Client: The target is phosphoribosylformylglycinamidine synthase subunit PurQ from Pseudothermotoga lettingae: MKAAVVVFPGSNCDKDTFYVLKYVMGFDCYYVFHKDHFYEKEFDLIVLPGGFSYGDYLRAGAIARFSPVMRSVSKAAENGVLIVGICNGFQILTEAGLLPGVLMKNKDLRFHCHDVYLRVDNNKTPFTLAYSEGEVIKMNIAHGEGNYYFDHCKEIEDKIVLRYCDRNGNITEDSNPNGSVLNIAGIVSKNGNVFGLMPHPERCSEKLLGSDNGKKIFESVALYLERRKDHAFA

The starting minibinder is: GMTQKEKLLDYHMETYYMLNGKIEMLQEIAKDGPSEEMKAWAKRMLVVVRAQKAQNAREYRAVQRSN

Here is the predicted structure of the unmutated complex.
């Protein structure tokens, strides 16, 4: 399985993502730089990492419009390639039109850096096959612009994958760290091959490297790709 | 299989490669970026990324010496 981690001039979490993909998951993983071009079917998985420093000069919209690599990413998405955008990577995917909605400033205008509970509301996506339906998991957040918004909630409901919840899996206002509509923490595209989430599955402690939290996203990708190969030969 | 030491050495070598790529991207923006604000940002980021490169090199050497 061949994976790309996209390196932007301001990205910070690229090495953490690379470590998980290459040394924990055993993917054939490559760094791809923001001015690179690649064939749209070269990779089985493409990850847009987060953790941008000094953000205003490399805003997600500018990155989406001015980074040549995003042309290859968009063509890969059109061809059914699996794509994950983490934090700022999620924002880039929405600005590129590969995911619906927008990420706005947190409702309280504060930067939040802490653990949250998430409920897996859809375990039928390529990114969630390894989770149980309704499973409650814990991940770290670190963002000031994680407030997801979409005008027509009925159109987004079938794209919800992860929601902020309390430790018991209840969807509550108090468990929503940023004001996201419907407590949304992660969504998939219409065709299900593009996944965006605000929590950091790659950024976590050695517990997350050895635990079932964020690792199960990449295990799900591996399961999906193996099933897709079996169907092609059957 | 790679041992844990071999994985960490390879990880720091790949990080060195990636950080050099970032330095090249930032040098280009510092020289030919579309605005003075972006050029200034790139110069500040070069300081940060060069520090990350030095720290990665120290971590690599510490792994080499470990047993």

Consultant: All structures and binding changes here are computed, not measured.

Client: In what direction, if any, would the binder mutations Y11F+E14D move predicted binding?

Consultant: Upward, so this mutant becomes the reference. Binder Phe11 keeps tyrosine's contacts with target Lys15, Tyr19 and Tyr23. The shorter Asp14 retains the salt bridge to target Lys22 and adds a hydrogen bond to Tyr23. Either mutation could be responsible.

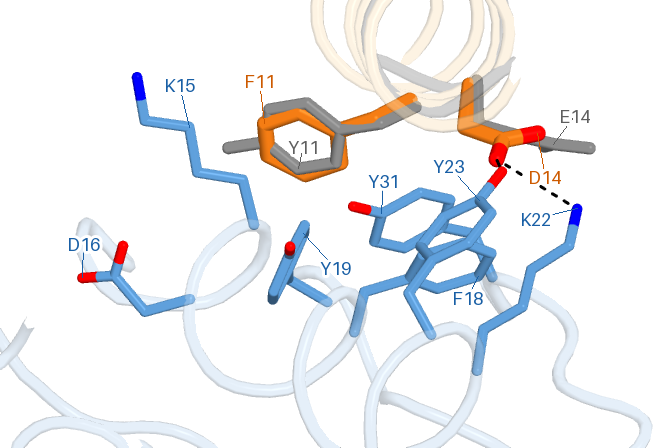
Y11F+E14D near target Lys22 and Tyr23, with old side chains gray, new ones orange and target residues blue. In every panel, a dashed line is a polar contact in that particular model; the discussion ignores those that don't recur across predictions.

Client: Is D14I+K22W+E37Y+Q52V predicted to strengthen or weaken binding?

Consultant: To weaken it greatly, and the binder cannot be placed reliably. Binder Asp14, Lys22 and Glu37 had formed salt bridges with target Lys22, Asp14 and Arg59 respectively, so removing those charges plausibly contributes.

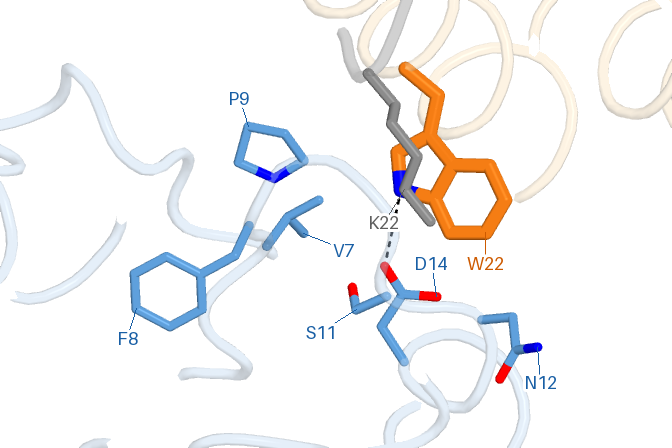
K22W near target Ser11 and Asp14.

Client: Would D10E+F11H bind less well than the reference?

Consultant: Yes, it is predicted to. Binder Glu10 keeps the salt bridge to target Lys22 but loses the hydrogen bond to Tyr23. His11 preserves phenylalanine's contacts, though its more polar ring may suit the target's tyrosines less.

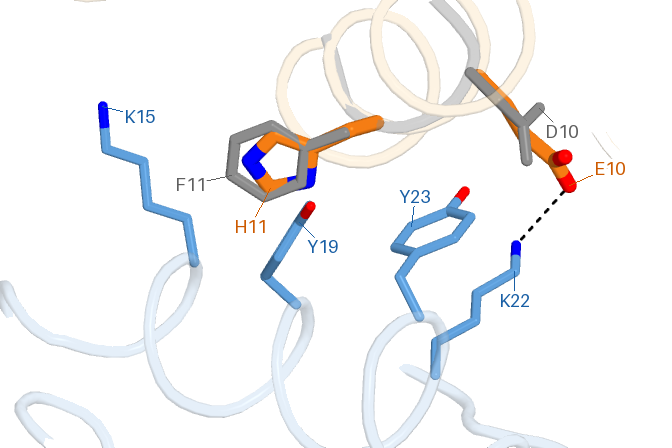
D10E+F11H near target Tyr19, Lys22 and Tyr23.

Client: Does K7D+G21Q+I29L+M45Y weaken the interaction?

Consultant: No, predicted binding is essentially unaffected, and the reference stays. Binder Gln21 meets target Phe33, Leu29 reaches target Phe66, and Tyr45 hydrogen-bonds to target Asn12. Binder Asp10 loses its salt bridge and hydrogen bond, perhaps offsetting those gains.

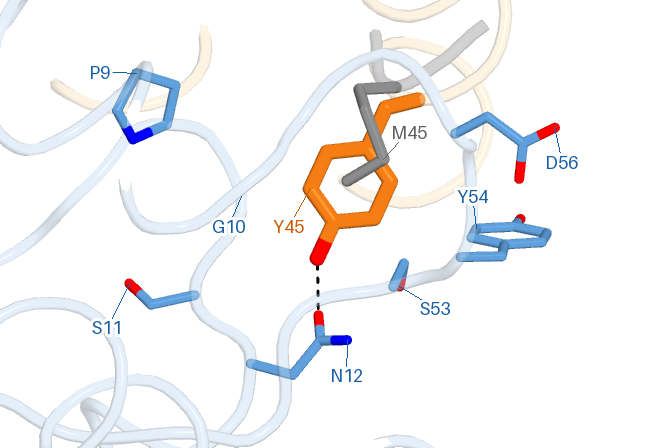
M45Y near target Gly10, Asn12 and Ser53.

Client: Would you keep D14Y+M25W or drop it?

Consultant: Either way; modelled binding hardly shifts, so the reference stands. Binder Tyr14 trades polar bonds for packing against target Lys22 and Tyr31. The bulky Trp25 hydrogen-bonds to target His34 but gives up methionine's contacts with Val7, Phe8 and Phe33.

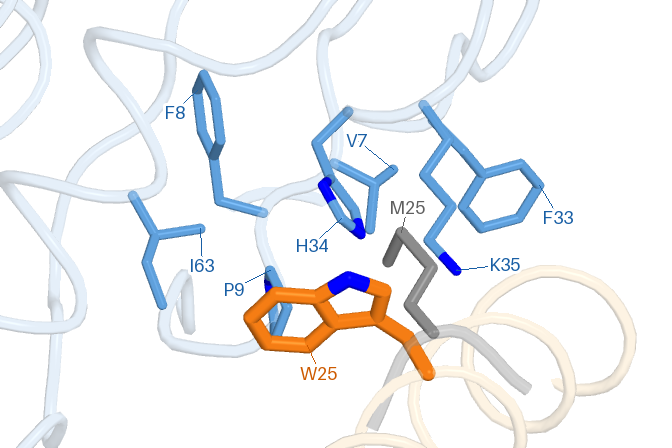
M25W near target Pro9, His34 and Lys35.

Client: Which way would F11V+Y17F+G21V+M25H move predicted binding?

Consultant: Sharply downward. Binder Val11 no longer reaches target Lys15, Phe17 loses target Tyr31 and Phe33, and His25 leaves target Val7, Phe8 and Pro9. Packing thins at several sites, so no single mutation takes the blame.

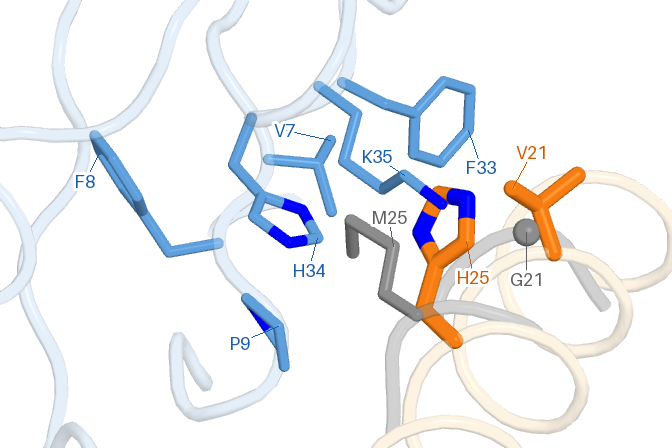
G21V+M25H near target Phe33, His34 and Lys35.

Client: Is M25L predicted to strengthen or weaken binding?

Consultant: To weaken it. Binder Leu25 keeps target Pro9, Phe33 and His34 and adds Lys35, but loses Val7 and Phe8. An unbranched, flexible chain probably fits this patch better.

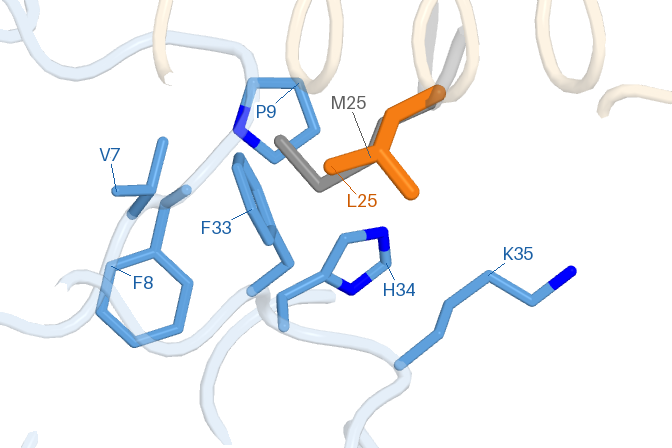
M25L near target Val7, Phe8 and Pro9.

Client: Would F11W+T15Y+M18A+L26F bind less well than the reference?

Consultant: Yes, by the prediction. Binder Trp11 adds a hydrogen bond to the backbone of target Lys15, but the small Ala18 loses methionine's packing against target Val7 and Asp14, which may outweigh it.

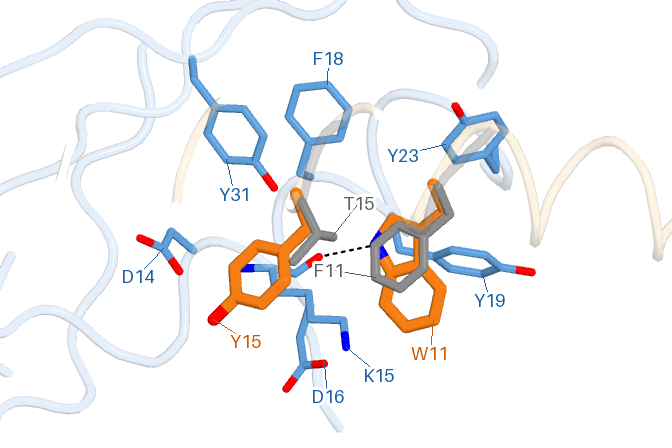
F11W+T15Y near target Lys15, Tyr19 and Tyr23.

Client: Does F11W alone weaken the interaction?

Consultant: No, the modelled interaction tightens, making this the reference. Binder Trp11 keeps the aromatic packing, and its ring NH can donate the hydrogen bond to target Lys15's backbone that phenylalanine cannot. Binder Gln4 also bonds to target Tyr19, although binder Asp10 loses its polar bonds. The previous mutant's setback therefore seems to involve its other mutations.

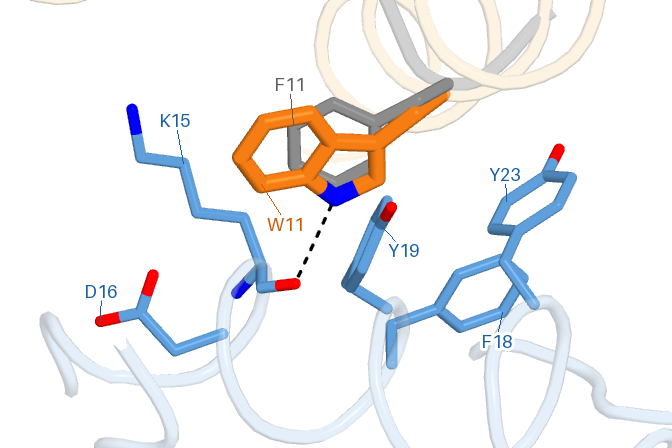
F11W near target Lys15, Tyr19 and Tyr23.

Client: Would you keep D14Y+V47P or drop it?

Consultant: Either way; predicted binding is about level, and the reference stays. Binder Tyr14 lies against target Phe18 and Lys22, with packing apparently replacing the salt bridge. Binder position 47 has no lasting target contact before or after.

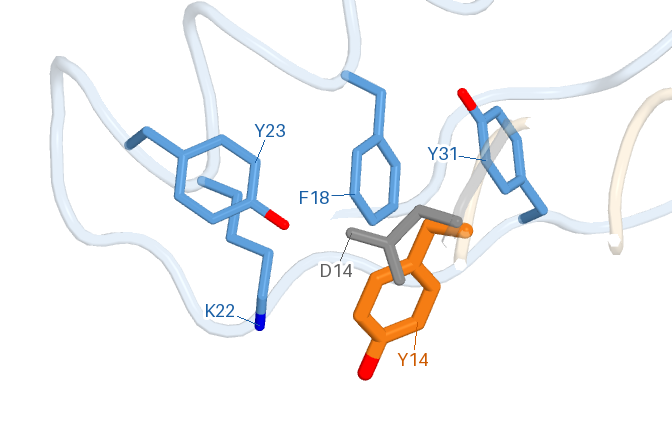
D14Y near target Phe18 and Lys22.

Client: In what direction would D10E+D14Y+Y16D+V47P move predicted binding?

Consultant: Upward, and all four mutations enter the reference. Binder Glu10 restores a hydrogen bond to target Tyr23, while binder Asp16 and Pro47 make no stable target contact. Comparison with the previous mutant points to D10E, Y16D or both, though D10E also appeared in a losing combination.

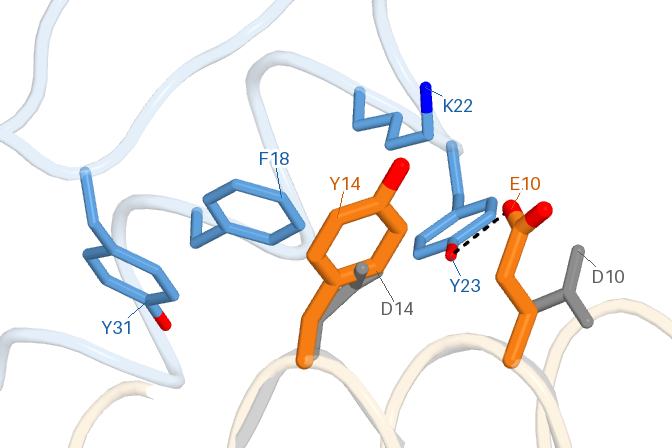
D10E+D14Y near target Phe18, Lys22 and Tyr23.

Client: Is W11L+Y17M expected to strengthen or weaken binding?

Consultant: To weaken it greatly. Binder Leu11 keeps its packing partners but cannot hydrogen-bond to target Lys15 as tryptophan did, and Met17 only grazes target Tyr31 and Phe33. Losing both rings may be too costly.

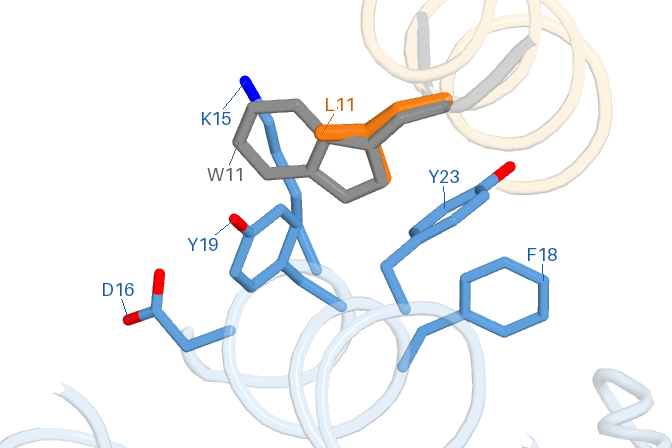
W11L near target Lys15, Tyr19 and Tyr23.

Client: Would K7V+E10I+W11M+K22R bind less well than the reference?

Consultant: Yes, far less well in the model. Binder Ile10 and Met11 lose the side-chain hydrogen bonds to target Tyr23 and Lys15. Binder Arg22 keeps the salt bridge to target Asp14 and adds bonds to the target backbone, so the damage may lie elsewhere.

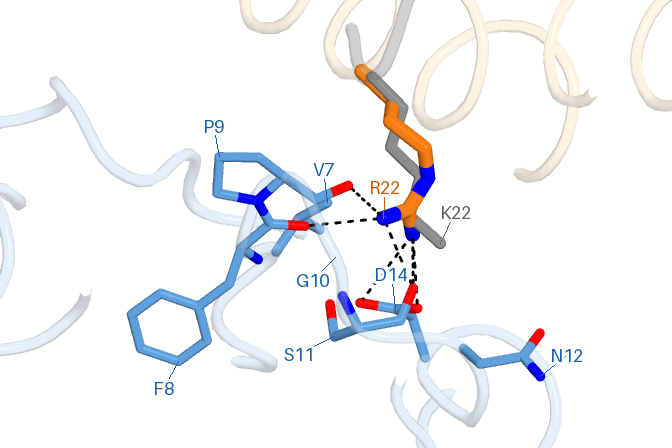
K22R near target Phe8, Pro9, Ser11 and Asp14.

Client: Does W11F weaken the interaction?

Consultant: No, computed binding is essentially unaffected, and the reference keeps Trp11. Binder Phe11 loses the hydrogen bond to target Lys15 but picks up Phe18. Tryptophan's earlier advantage seems to depend on the surrounding sequence.

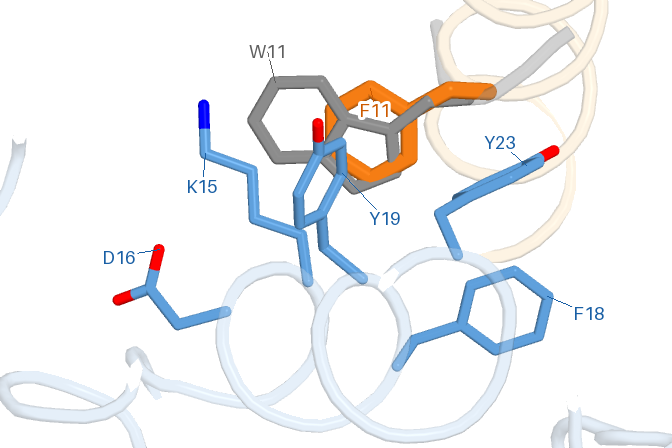
W11F near target Lys15, Phe18 and Tyr19.

Client: Would you keep K7H or drop it?

Consultant: Drop it; predicted binding suffers. Both side chains rest against target Tyr23, so the local contacts don't explain this. Elsewhere, binder Gln4 and Leu26 lose target Tyr19 and Pro9 respectively.

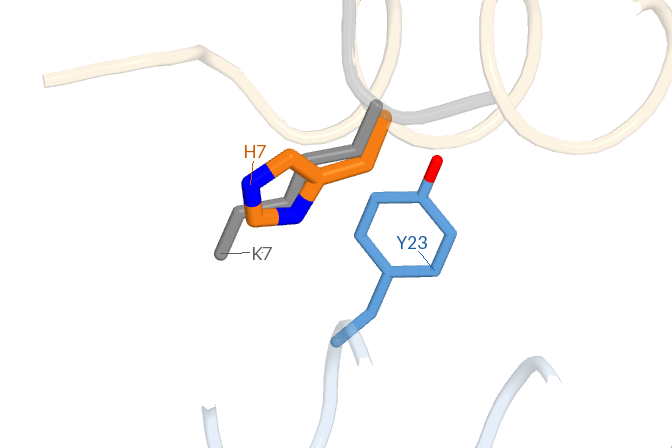
K7H near target Tyr23.

Client: Which way, if any, would Y17R+M25Q move predicted binding?

Consultant: It stays about put, and the reference is unchanged. Binder Arg17 loses most of tyrosine's packing. Gln25, unbranched like methionine, loses target Val7 and Phe8 but hydrogen-bonds to the backbone of His34, possibly compensating.

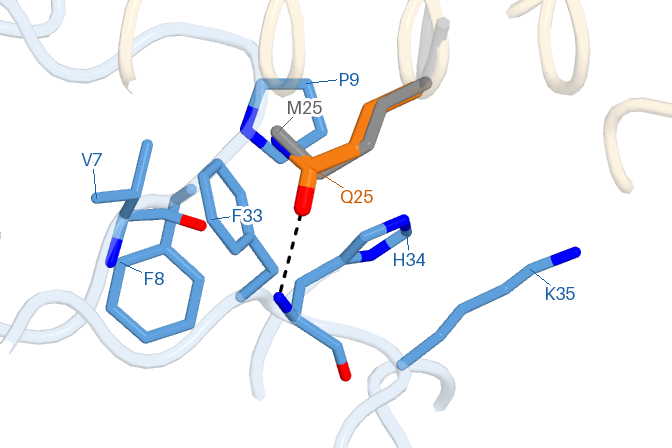
M25Q near target Pro9, Phe33 and His34.

Client: Is L8I+E10V+M25F+Q52L predicted to strengthen or weaken binding?

Consultant: To weaken it greatly. Binder Val10 loses the hydrogen bond to target Tyr23, and Phe25 touches only target His34 and Lys35, abandoning the hydrophobic patch. Binder positions 8 and 52 lose only marginal contacts, but the effects cannot be separated.

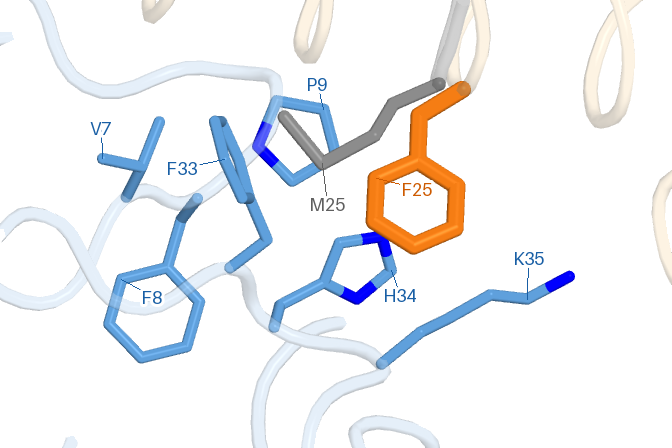
M25F near target Phe33, His34 and Lys35.

Client: Which design is best overall?

Consultant: The one carrying D10E+Y11W+E14Y+Y16D+V47P relative to the start. It has a confidently modelled interface and is predicted to bind far better: GMTQKEKLLEWHMYTDYMLNGKIEMLQEIAKDGPSEEMKAWAKRMLPVVRAQKAQNAREYRAVQRSN

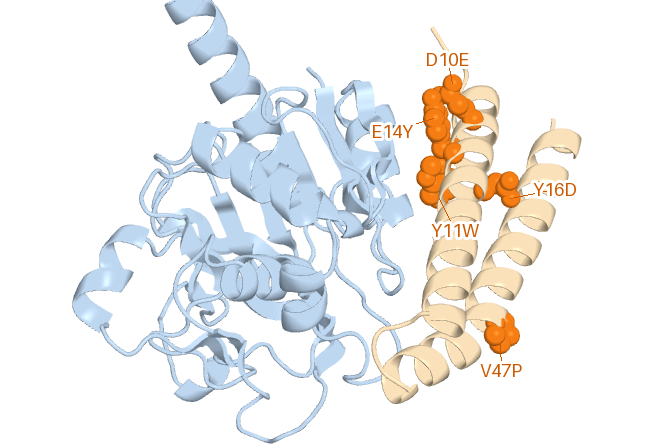
The final complex, with the target pale blue, the binder pale orange and side chains that differ from the start as orange spheres.

Client: What does this target want from a binder?

Consultant: The predictions favor an interface carried mainly by the binder's first helix. They favor tryptophan or phenylalanine at binder position 11, against target Lys15, Tyr19 and Tyr23, and an acidic residue at 10 that can hydrogen-bond to target Tyr23. Binder position 14 accepts aspartate or tyrosine beside target Phe18 and Lys22.

Further along, they favor binder Met18 against target Val7, a positive charge at binder position 22 facing target Asp14, and a flexible, unbranched chain at 25 against target Pro9, Phe33 and His34. Binder Tyr17 covers target Tyr31 and Phe33, though arginine is tolerated alongside Gln25. Binder Trp41, never mutated, adds packing on target Pro9 and Gly10 from the second helix.

The predictions argue directly against histidine at binder position 7 and leucine at 25. They also disfavor combinations that put aliphatic residues at 10 or 11, shrink Met18 or strip several salt bridges, although those mutations were never isolated.